# Walking a Small Helical Binder Across the Surface of EspG

The surface the binder covers is a mixed one. Part of it is helical, with an exposed tryptophan, a tyrosine and small alanines and glycines, edged by arginines. Beside it lies a patch of strands that is greasy in the middle and more polar at its rim, where a loop carries an acid and a glycine. The target is the ESX secretion-associated protein EspG from Microbacterium, and the binder is a 71-residue helical protein.

Everything below, shapes and outcomes alike, comes from a structural model: these are plausible predictions that no experiment has checked.

Target sequence: MAIEMDYDLDRWVYVPNVFPWESFADETQWADAVARAFGGEGRTAAPASLVDWLRAYLVGAVRSNRSGTIRFVHLPNITAPHAIVDVYDLPRREDVALTDLTHEDQGPAIREPEVVAFASESLGAGTKSTRWVRTEGDTIVRATNWVWRTPERDIVVLTAGSDLPLAEALDPVVDELARSIRLA

Starting binder: MTLREKVKKKLYEKVKEKTGRVLSEEELEFATEIYFKFLNSFGSFSEVYKDQFEELYGVDMKEVLREIKSA

Co-folded model of the target and the binder:
């Protein structure tokens, strides 16, 4: 059983977790191609330093995904703030509670977590939890988990950001991506 | 010296030590921004910036953090 999703290729970049992928032999070839494409998108080419920044960021996105989650970068254009969204497809286990997946009871909370129902047509009833936690840099991160439990699988979508207004504004964008998830 | 100035100095020195590269002021500002994104990120997302920094500059930001904390 495999996850399928719909996403806008103009605004989302899928981050491969296995290489070779399509015509790309490795992450450096892939990241270079994507960063160059975004850097040439506008009327004036983006500065080389910004293209190189994005290239290295995309390499980092690949290399840091050691567990091989399904990963996306929200990247509407090279100058826009970007965010990472991870999708976990986990086997259902007896020793895992819903709160282990939503993280609503874990860590030093700055404010009370917001937990709401979140249904999808394909996955049914689910839970969306939002929490605010302090980082090592002494800032506050807004983290959101979308969780569905089926008899065989736990599906978790995770995103987080320290730009709190941006993270909040991205909620409906990620909601749309999360609703597109289906088991095929 | 502010934390940011301390970080900039350490990053400049560490990149030069590890790679021989002398960062321009613009490059150093980008490097410093990535360092603070690393500190201000959540869980596995902070590893993106660590690996981005290593790709750009050849330096492990976890080592830099440990050295700043121990100084």

In the starting design, binder helix 2 lays F30, I34 and K37 near target S49 and W53, while L39 runs along the target's strand edge at T135 and G137. Binder F42 and F45 cover the greasy strand patch, including V141, A143 and A160. On helix 3, binder V48, Y49, Q52, E55 and L56 follow the target helix from W53 to A61, and D51 sits near G60, R63 and S64. Each candidate below changes one or two binder residues in the running best.

## Trial 1: L39I

Binder L39 sits at the end of helix 2. Its backbone hydrogen-bonds with target T135 and G137, and its side chain rests against G137. The swap to isoleucine keeps the side chain greasy and the same size, but branches it closer to the backbone.

The predicted effect is close to neutral, so the starting design remains the running best. I39 keeps the backbone bonds and also reaches target E136, while F30 and K37 lose their contacts with S49 and W53. A side chain of equal size and greasiness probably does much the same job here.

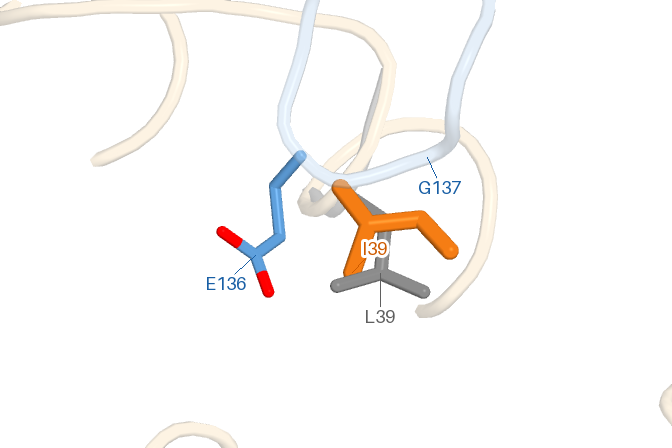
Close-up of L39I, with the old side chain in gray, the new one in orange and target residues E136 and G137 in blue. Dashes in these pictures mark polar contacts in a single prediction; the description keeps to bonds found in a majority of the models.

## Trial 2: L39Y/E55N

This candidate puts a large, polar-tipped ring at binder position 39, in place of the leucine beside target G137. It also changes E55, on helix 3, to asparagine. E55 forms salt bridges with target R55 and R63 and lies against R55, A56 and V59.

Predicted affinity falls by a large margin, and neither swap is kept. The model doesn't settle on a trustworthy placement, so the new contacts can't be read. Asparagine has no charge to offer the two arginines, which may be part of the cost, but the pair can't be split here.

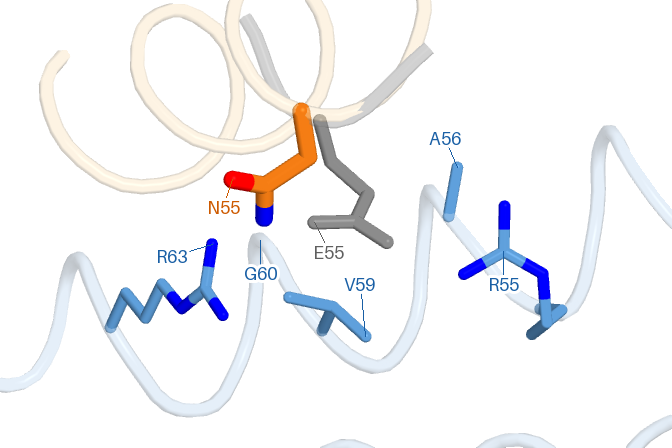
Close-up of E55N laid onto the earlier design's pose, with target residues R55, A56, V59, G60 and R63.

## Trial 3: L39V/E47F

Here binder L39, still bonded through its backbone to target T135 and G137, becomes the smaller valine. At the same time E47, a helix 3 residue that only grazes target S64, becomes phenylalanine.

The candidate comes out behind in the prediction, and the starting design stands. V39 now makes only slight contact with T135 and G137, and F47 does no more at S64 than the glutamate did. Valine may simply be too short to cover the strand edge, although the E47F swap could share the blame.

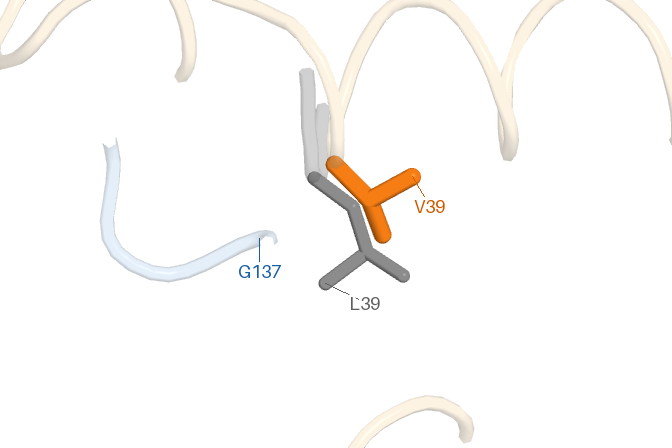
Close-up of L39V, with target residue G137.

## Trial 4: L39F

This time the swap at binder position 39 stands alone: leucine, with its backbone bonds to target T135 and G137, gives way to phenylalanine, which is greasy but larger and flat.

By the model, this candidate is far less likely to bind, and the running best is unchanged. No reliable placement emerges, so there are no new contacts to interpret. Since the ring is as greasy as the leucine, its bulk is the likelier problem.

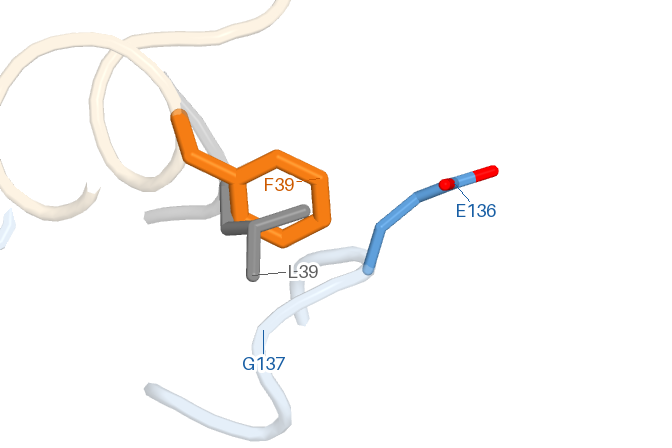
Close-up of L39F laid onto the earlier design's pose, with target residues E136 and G137.

## Trial 5: D51Y/L65F

Binder D51, on helix 3, lies against target G60 and R63, and its side chain hydrogen-bonds to the backbone of S64. It becomes tyrosine. L65, on helix 4, just brushes target E136 and becomes phenylalanine.

The candidate comes out plainly ahead in the prediction, so both swaps are carried forward in a new running best. Y51 lies against G60, R63 and S64, while F65 has no steady contact with the target. Elsewhere, binder S44 gains a hydrogen bond to target R71. A broad aromatic ring can cover an arginine and a glycine together, which may explain the gain, though the two swaps were never separated.

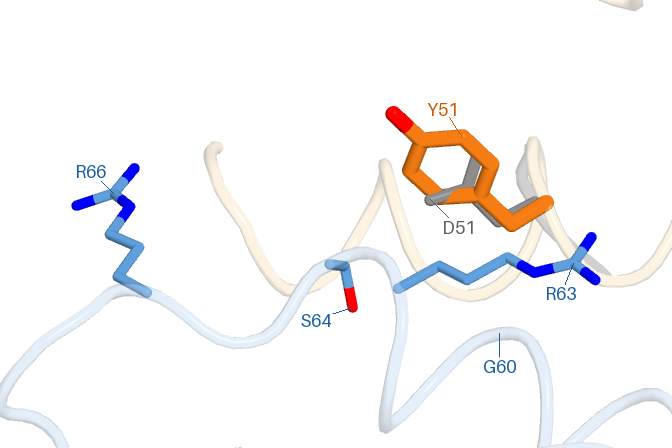
Close-up of D51Y, with target residues G60, R63, S64 and R66.

## Trial 6: L39Y/E47I

In the new running best, binder L39 still rests against target G137, and E47 still has only a glancing contact with S64. The candidate makes them tyrosine and isoleucine.

The predicted effect is strongly negative, and both swaps are dropped. I47 does settle against S64, but Y39 hardly meets G137. Binder F42 also loses A143 and A160, and the S44 bond to R71 disappears. A bulky ring at position 39 may push the neighboring chain away from the strand patch.

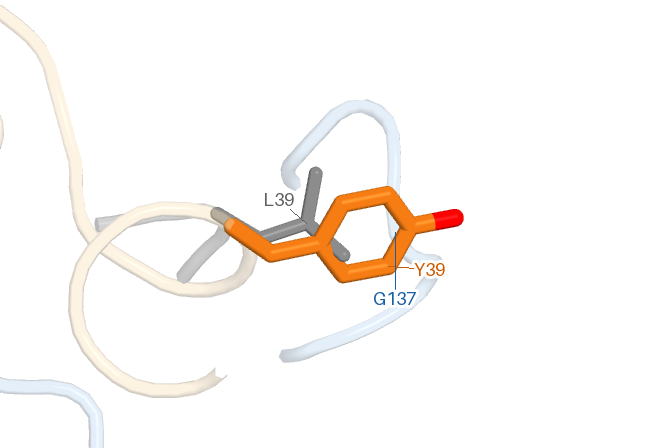
Close-up of L39Y, with target residue G137.

## Trial 7: F30M

Binder F30, on helix 2, lies against target S49 and W53 in the running best. The swap replaces its rigid ring with methionine, a slimmer and more flexible greasy chain.

Predicted affinity rises clearly, and F30M joins D51Y and L65F in the running best. M30 keeps W53 but gives up S49. Binder F45 gains contact with target D86, while S44 loses its bond to R71. These modest changes don't really account for the gain.

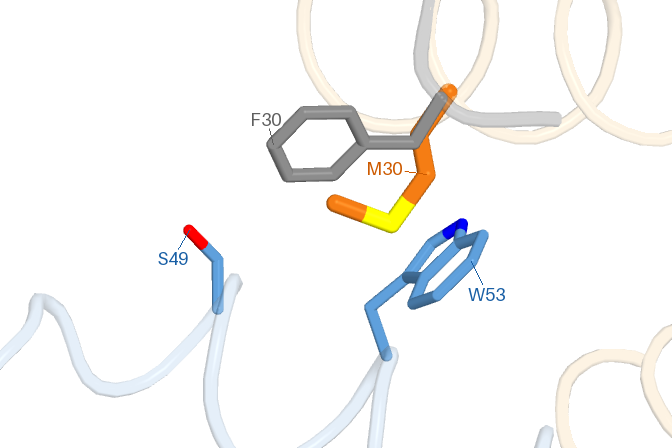
Close-up of F30M, with target residues S49 and W53.

## Trial 8: L39I on the updated design

The isoleucine swap returns, now on a binder that carries M30, Y51 and F65. Here L39 shares backbone hydrogen bonds with target G137 and rests its side chain against it.

Once more the prediction barely moves, and leucine stays. I39 keeps the G137 contacts and adds a backbone bond to T135. Binder S44 reaches R66 and R71, while F45 lets go of D86. As before, the likely reason is that the two side chains match in size and greasiness.

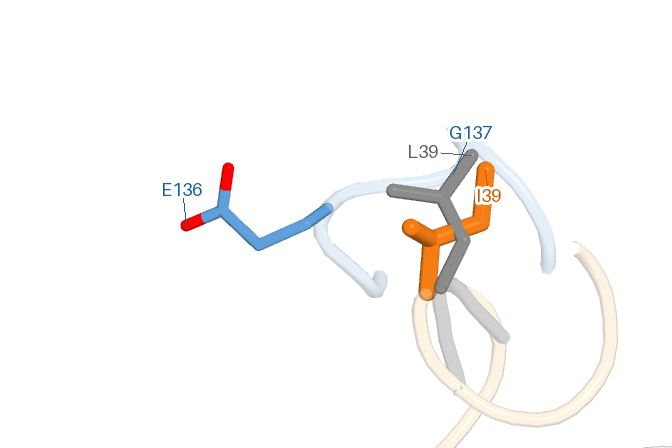
Close-up of L39I, with target residues E136 and G137.

## Trial 9: Y49F/L56F

Two neighbors on binder helix 3 change together. Y49 lies against target Y57, and its swap to phenylalanine removes only a hydroxyl. L56 rests on target A56, and its swap puts a ring in place of a compact greasy chain.

Predicted affinity drops sharply, so the running best holds. F49 still covers Y57, and F56 spreads over D52, W53 and A56, yet binder E55 loses its packing against target R55. The larger ring at 56 may crowd its surroundings, but this pair doesn't prove it.

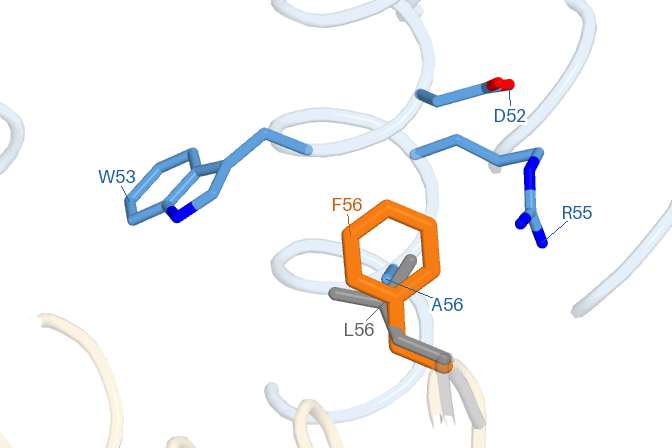
Close-up of L56F, with target residues D52, W53, R55 and A56.

## Trial 10: Y51E/L56E

Both swaps bring in glutamate. Binder Y51 covers target G60, R63 and S64, and binder L56 sits on target A56.

This candidate is much less likely to bind, by the model, and is set aside. The complex has no dependable placement, so neither glutamate can be assigned a contact. A negative charge at 56 would replace a greasy contact with A56 and sit near the acidic D52, a plausible penalty, though either swap could be responsible.

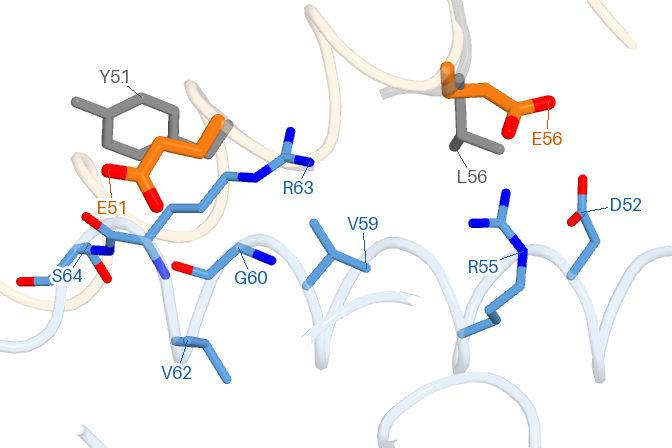
Close-up of Y51E and L56E laid onto the earlier design's pose, with target residues D52, R55, V59, G60, V62, R63 and S64.

## Trial 11: M30L/S41F

Binder M30, resting on target W53, becomes leucine, another flexible greasy chain. S41, in the loop after helix 2, barely meets target T135 and becomes phenylalanine.

The prediction shows no real change, and the running best keeps M30 and S41. L30 still touches W53, and F41 spreads over target A160, G161 and S162. Meanwhile binder F42 loses V133 and F45 loses D86. The new loop contacts may be offset by those losses.

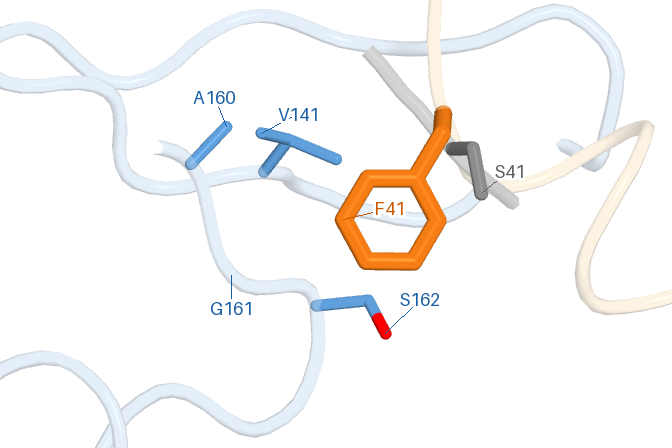
Close-up of S41F, with target residues V141, A160, G161 and S162.

## Trial 12: L39M

Binder L39, with its backbone bonds and packing at target G137, is swapped for methionine, which is similarly greasy but longer and unbranched.

Predicted affinity stays about level, so leucine is retained. M39 reproduces both G137 contacts, and the only listed loss is F45's touch on D86. A flexible greasy chain seems able to fit this edge as leucine does.

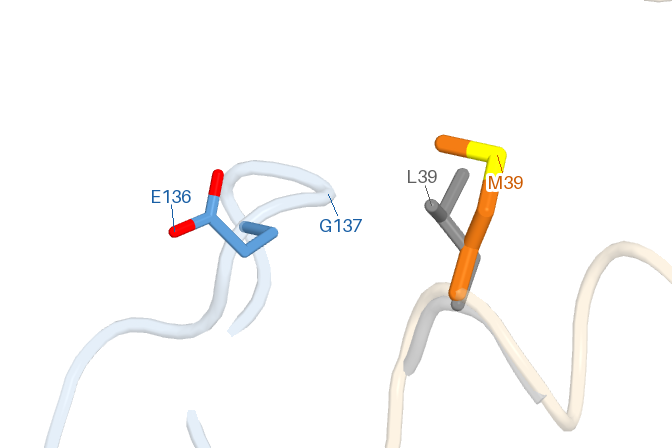
Close-up of L39M, with target residues E136 and G137.

## Trial 13: Y51Q/Q52Y

Adjacent helix 3 residues change here. Binder Y51 covers target G60, R63 and S64, and it becomes glutamine. Binder Q52 lies among target W53, A56 and Y57, with its side chain hydrogen-bonded to the backbone of W53, and it becomes tyrosine.

The candidate falls far behind in the prediction, and the running best stays put. With no credible placement for either residue, the contacts can't say which swap matters more. One possible reason is that a bulky ring fits poorly where Q52 sat.

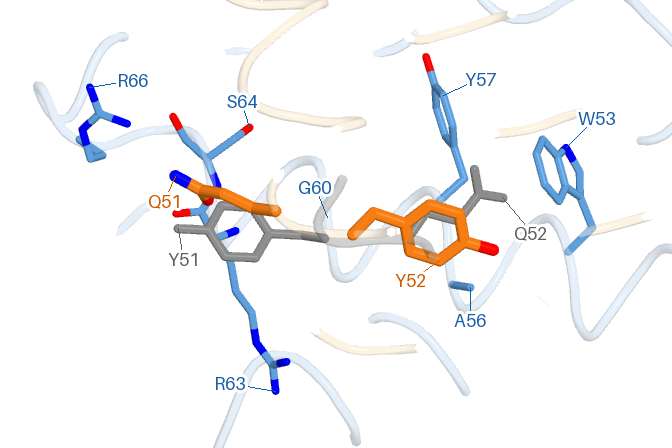
Close-up of Y51Q and Q52Y, with target residues W53, A56, Y57, G60, R63, S64 and R66.

## Trial 14: Y49A

Binder Y49 rests its ring on target Y57. The swap to alanine trims that side chain almost to nothing, with no other edit alongside.

The predicted effect is negligible, and the tyrosine is kept. A49 has no lasting contact with the target. Elsewhere, S44 bonds to R71 and E47 meets S64, while F45 loses D86. Perhaps Y49 lies where its ring adds little, or the small gains elsewhere make up for it.

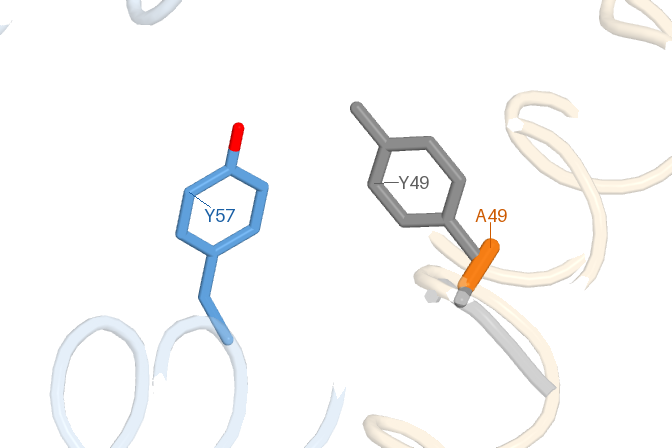
Close-up of Y49A, with target residue Y57.

## Trial 15: M30P/Y51H

Binder M30, on target W53, becomes proline, a residue that often disturbs helices. Y51, on target G60, R63 and S64, becomes histidine, a smaller and more polar ring.

The model sees little difference, so neither swap is adopted. P30 loses its hold on the target, while H51 keeps all three of Y51's partners. An aromatic ring of either kind may suit this spot, though the pairing could hide opposite effects.

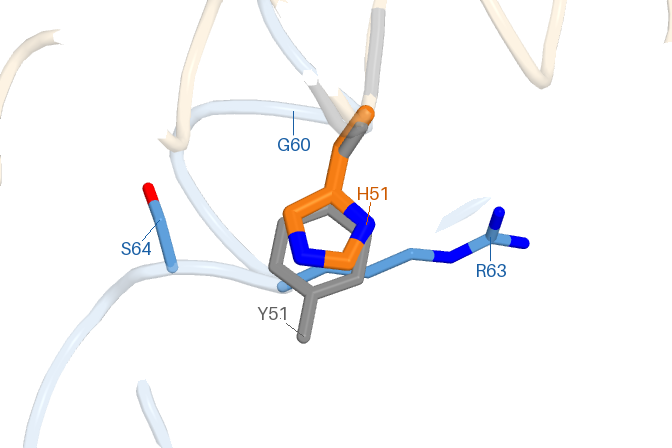
Close-up of Y51H, with target residues G60, R63 and S64.

## Trial 16: E55Y

Binder E55 bridges target R55 and R63 with its negative charge and lies against R55, A56 and V59. Tyrosine replaces it, trading charge for a large ring.

Predicted affinity is essentially unchanged, and the glutamate remains. Y55 loses both salt bridges but keeps A56 and V59 and adds target T28. The ring's wider packing probably makes up for the lost charge pairing.

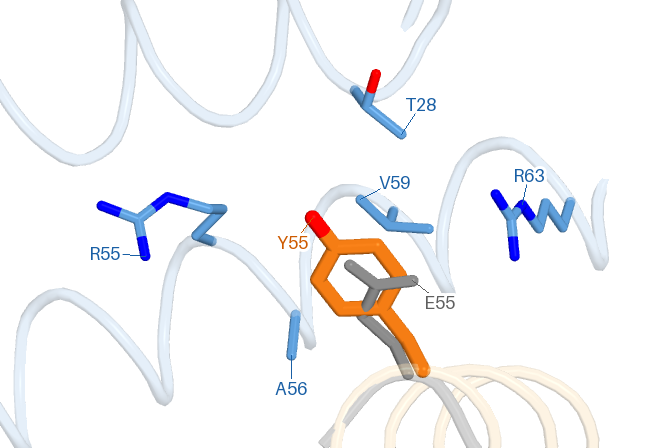
Close-up of E55Y, with target residues T28, R55, A56, V59 and R63.

## Trial 17: N40S/L56H

At the end of helix 2, binder N40 packs against target T139 and hydrogen-bonds to it; it becomes the smaller serine. On helix 3, L56 sits on target A56 and becomes histidine.

Predicted affinity decreases severely, and both swaps are rejected. S40 still touches T139 but now bonds to S162, and H56 bonds to D52 while keeping A56. F45 loses D86. On paper these contacts look respectable, so they don't explain the size of the drop.

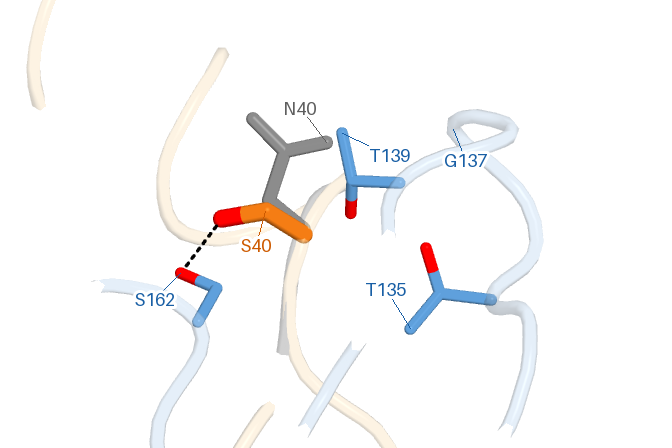
Close-up of N40S, with target residues T135, G137, T139 and S162.

## Trial 18: F45L/K69Y

Binder F45, on helix 3, fills the patch formed by target I84, D86, L158, T159 and A160. It becomes leucine. K69, on helix 4, only skims target E136 and becomes tyrosine.

The candidate comes out behind in the prediction, so the running best is unchanged. L45 keeps only I84 and A160, and Y69 makes no steady contact. The smaller leucine probably covers less of the patch, although K69Y also removes a positive charge near E136.

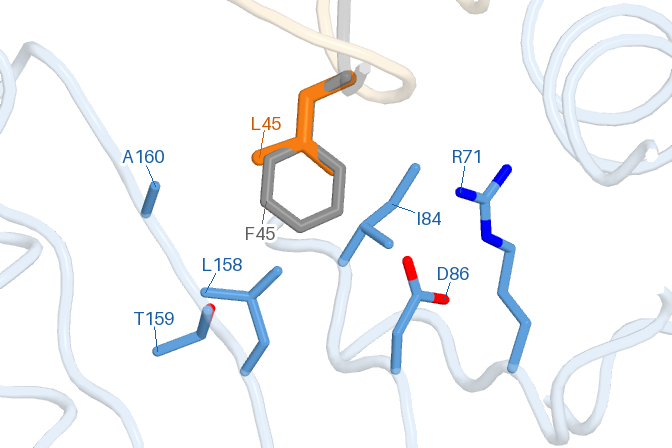
Close-up of F45L, with target residues R71, I84, D86, L158, T159 and A160.

## The best design

The overall best is the design reached in trial 7. It differs from the start by F30M, D51Y and L65F, and it is predicted to bind better than the start.

Final binder: MTLREKVKKKLYEKVKEKTGRVLSEEELEMATEIYFKFLNSFGSFSEVYKYQFEELYGVDMKEVFREIKSA

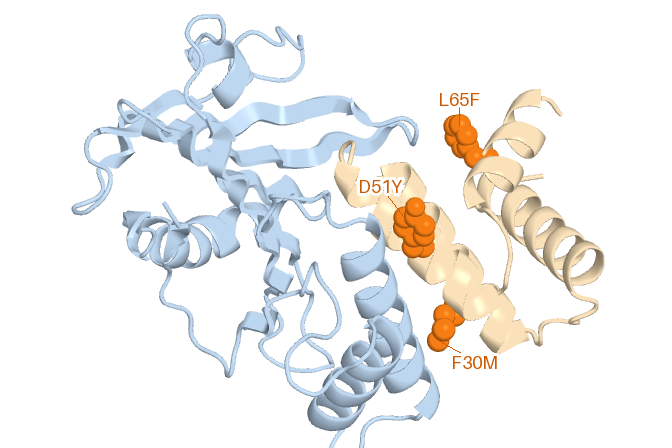
The whole final complex, with the target in pale blue, the binder in pale orange and the side chains that differ from the start as orange spheres.

## What this target wants from a binder

At the strand edge by target G137, the predictions favor a mid-sized, flexible or branched greasy chain at binder position 39. Leucine, isoleucine and methionine are nearly interchangeable there. Phenylalanine alone is strongly disfavored, tyrosine fails in both of its pairings, and valine looks too small, though it was tried only alongside E47F.

On the greasy strand patch, the model favors keeping the large ring of F45, with the caution that its leucine swap came with K69Y. F42 covers the same patch but was never changed.

Along the target helix, a compact greasy residue at binder position 56 looks safest against A56. Phenylalanine, glutamate and histidine all accompanied large predicted losses, but always with a second swap. Q52, with its bond to the W53 backbone, also seems worth keeping, on similarly shared evidence. Near target R63, an aromatic residue at position 51 is favored: tyrosine came in with a gain and histidine held level, while glutamate and glutamine appeared only in failing pairs.

Some positions are more forgiving. Position 55 accepts either a charge that pairs with the target's arginines or a broad tyrosine, and Y49 can shrink to alanine with little predicted cost. At position 30, methionine is favored over phenylalanine beside W53, and leucine and proline held level in pairs, so that contact may not be essential. In short, the predictions favor greasy side chains of the right size at the strand edge and over A56, rings over the strand patch and R63, and caution about bulk or charge where the fit is close.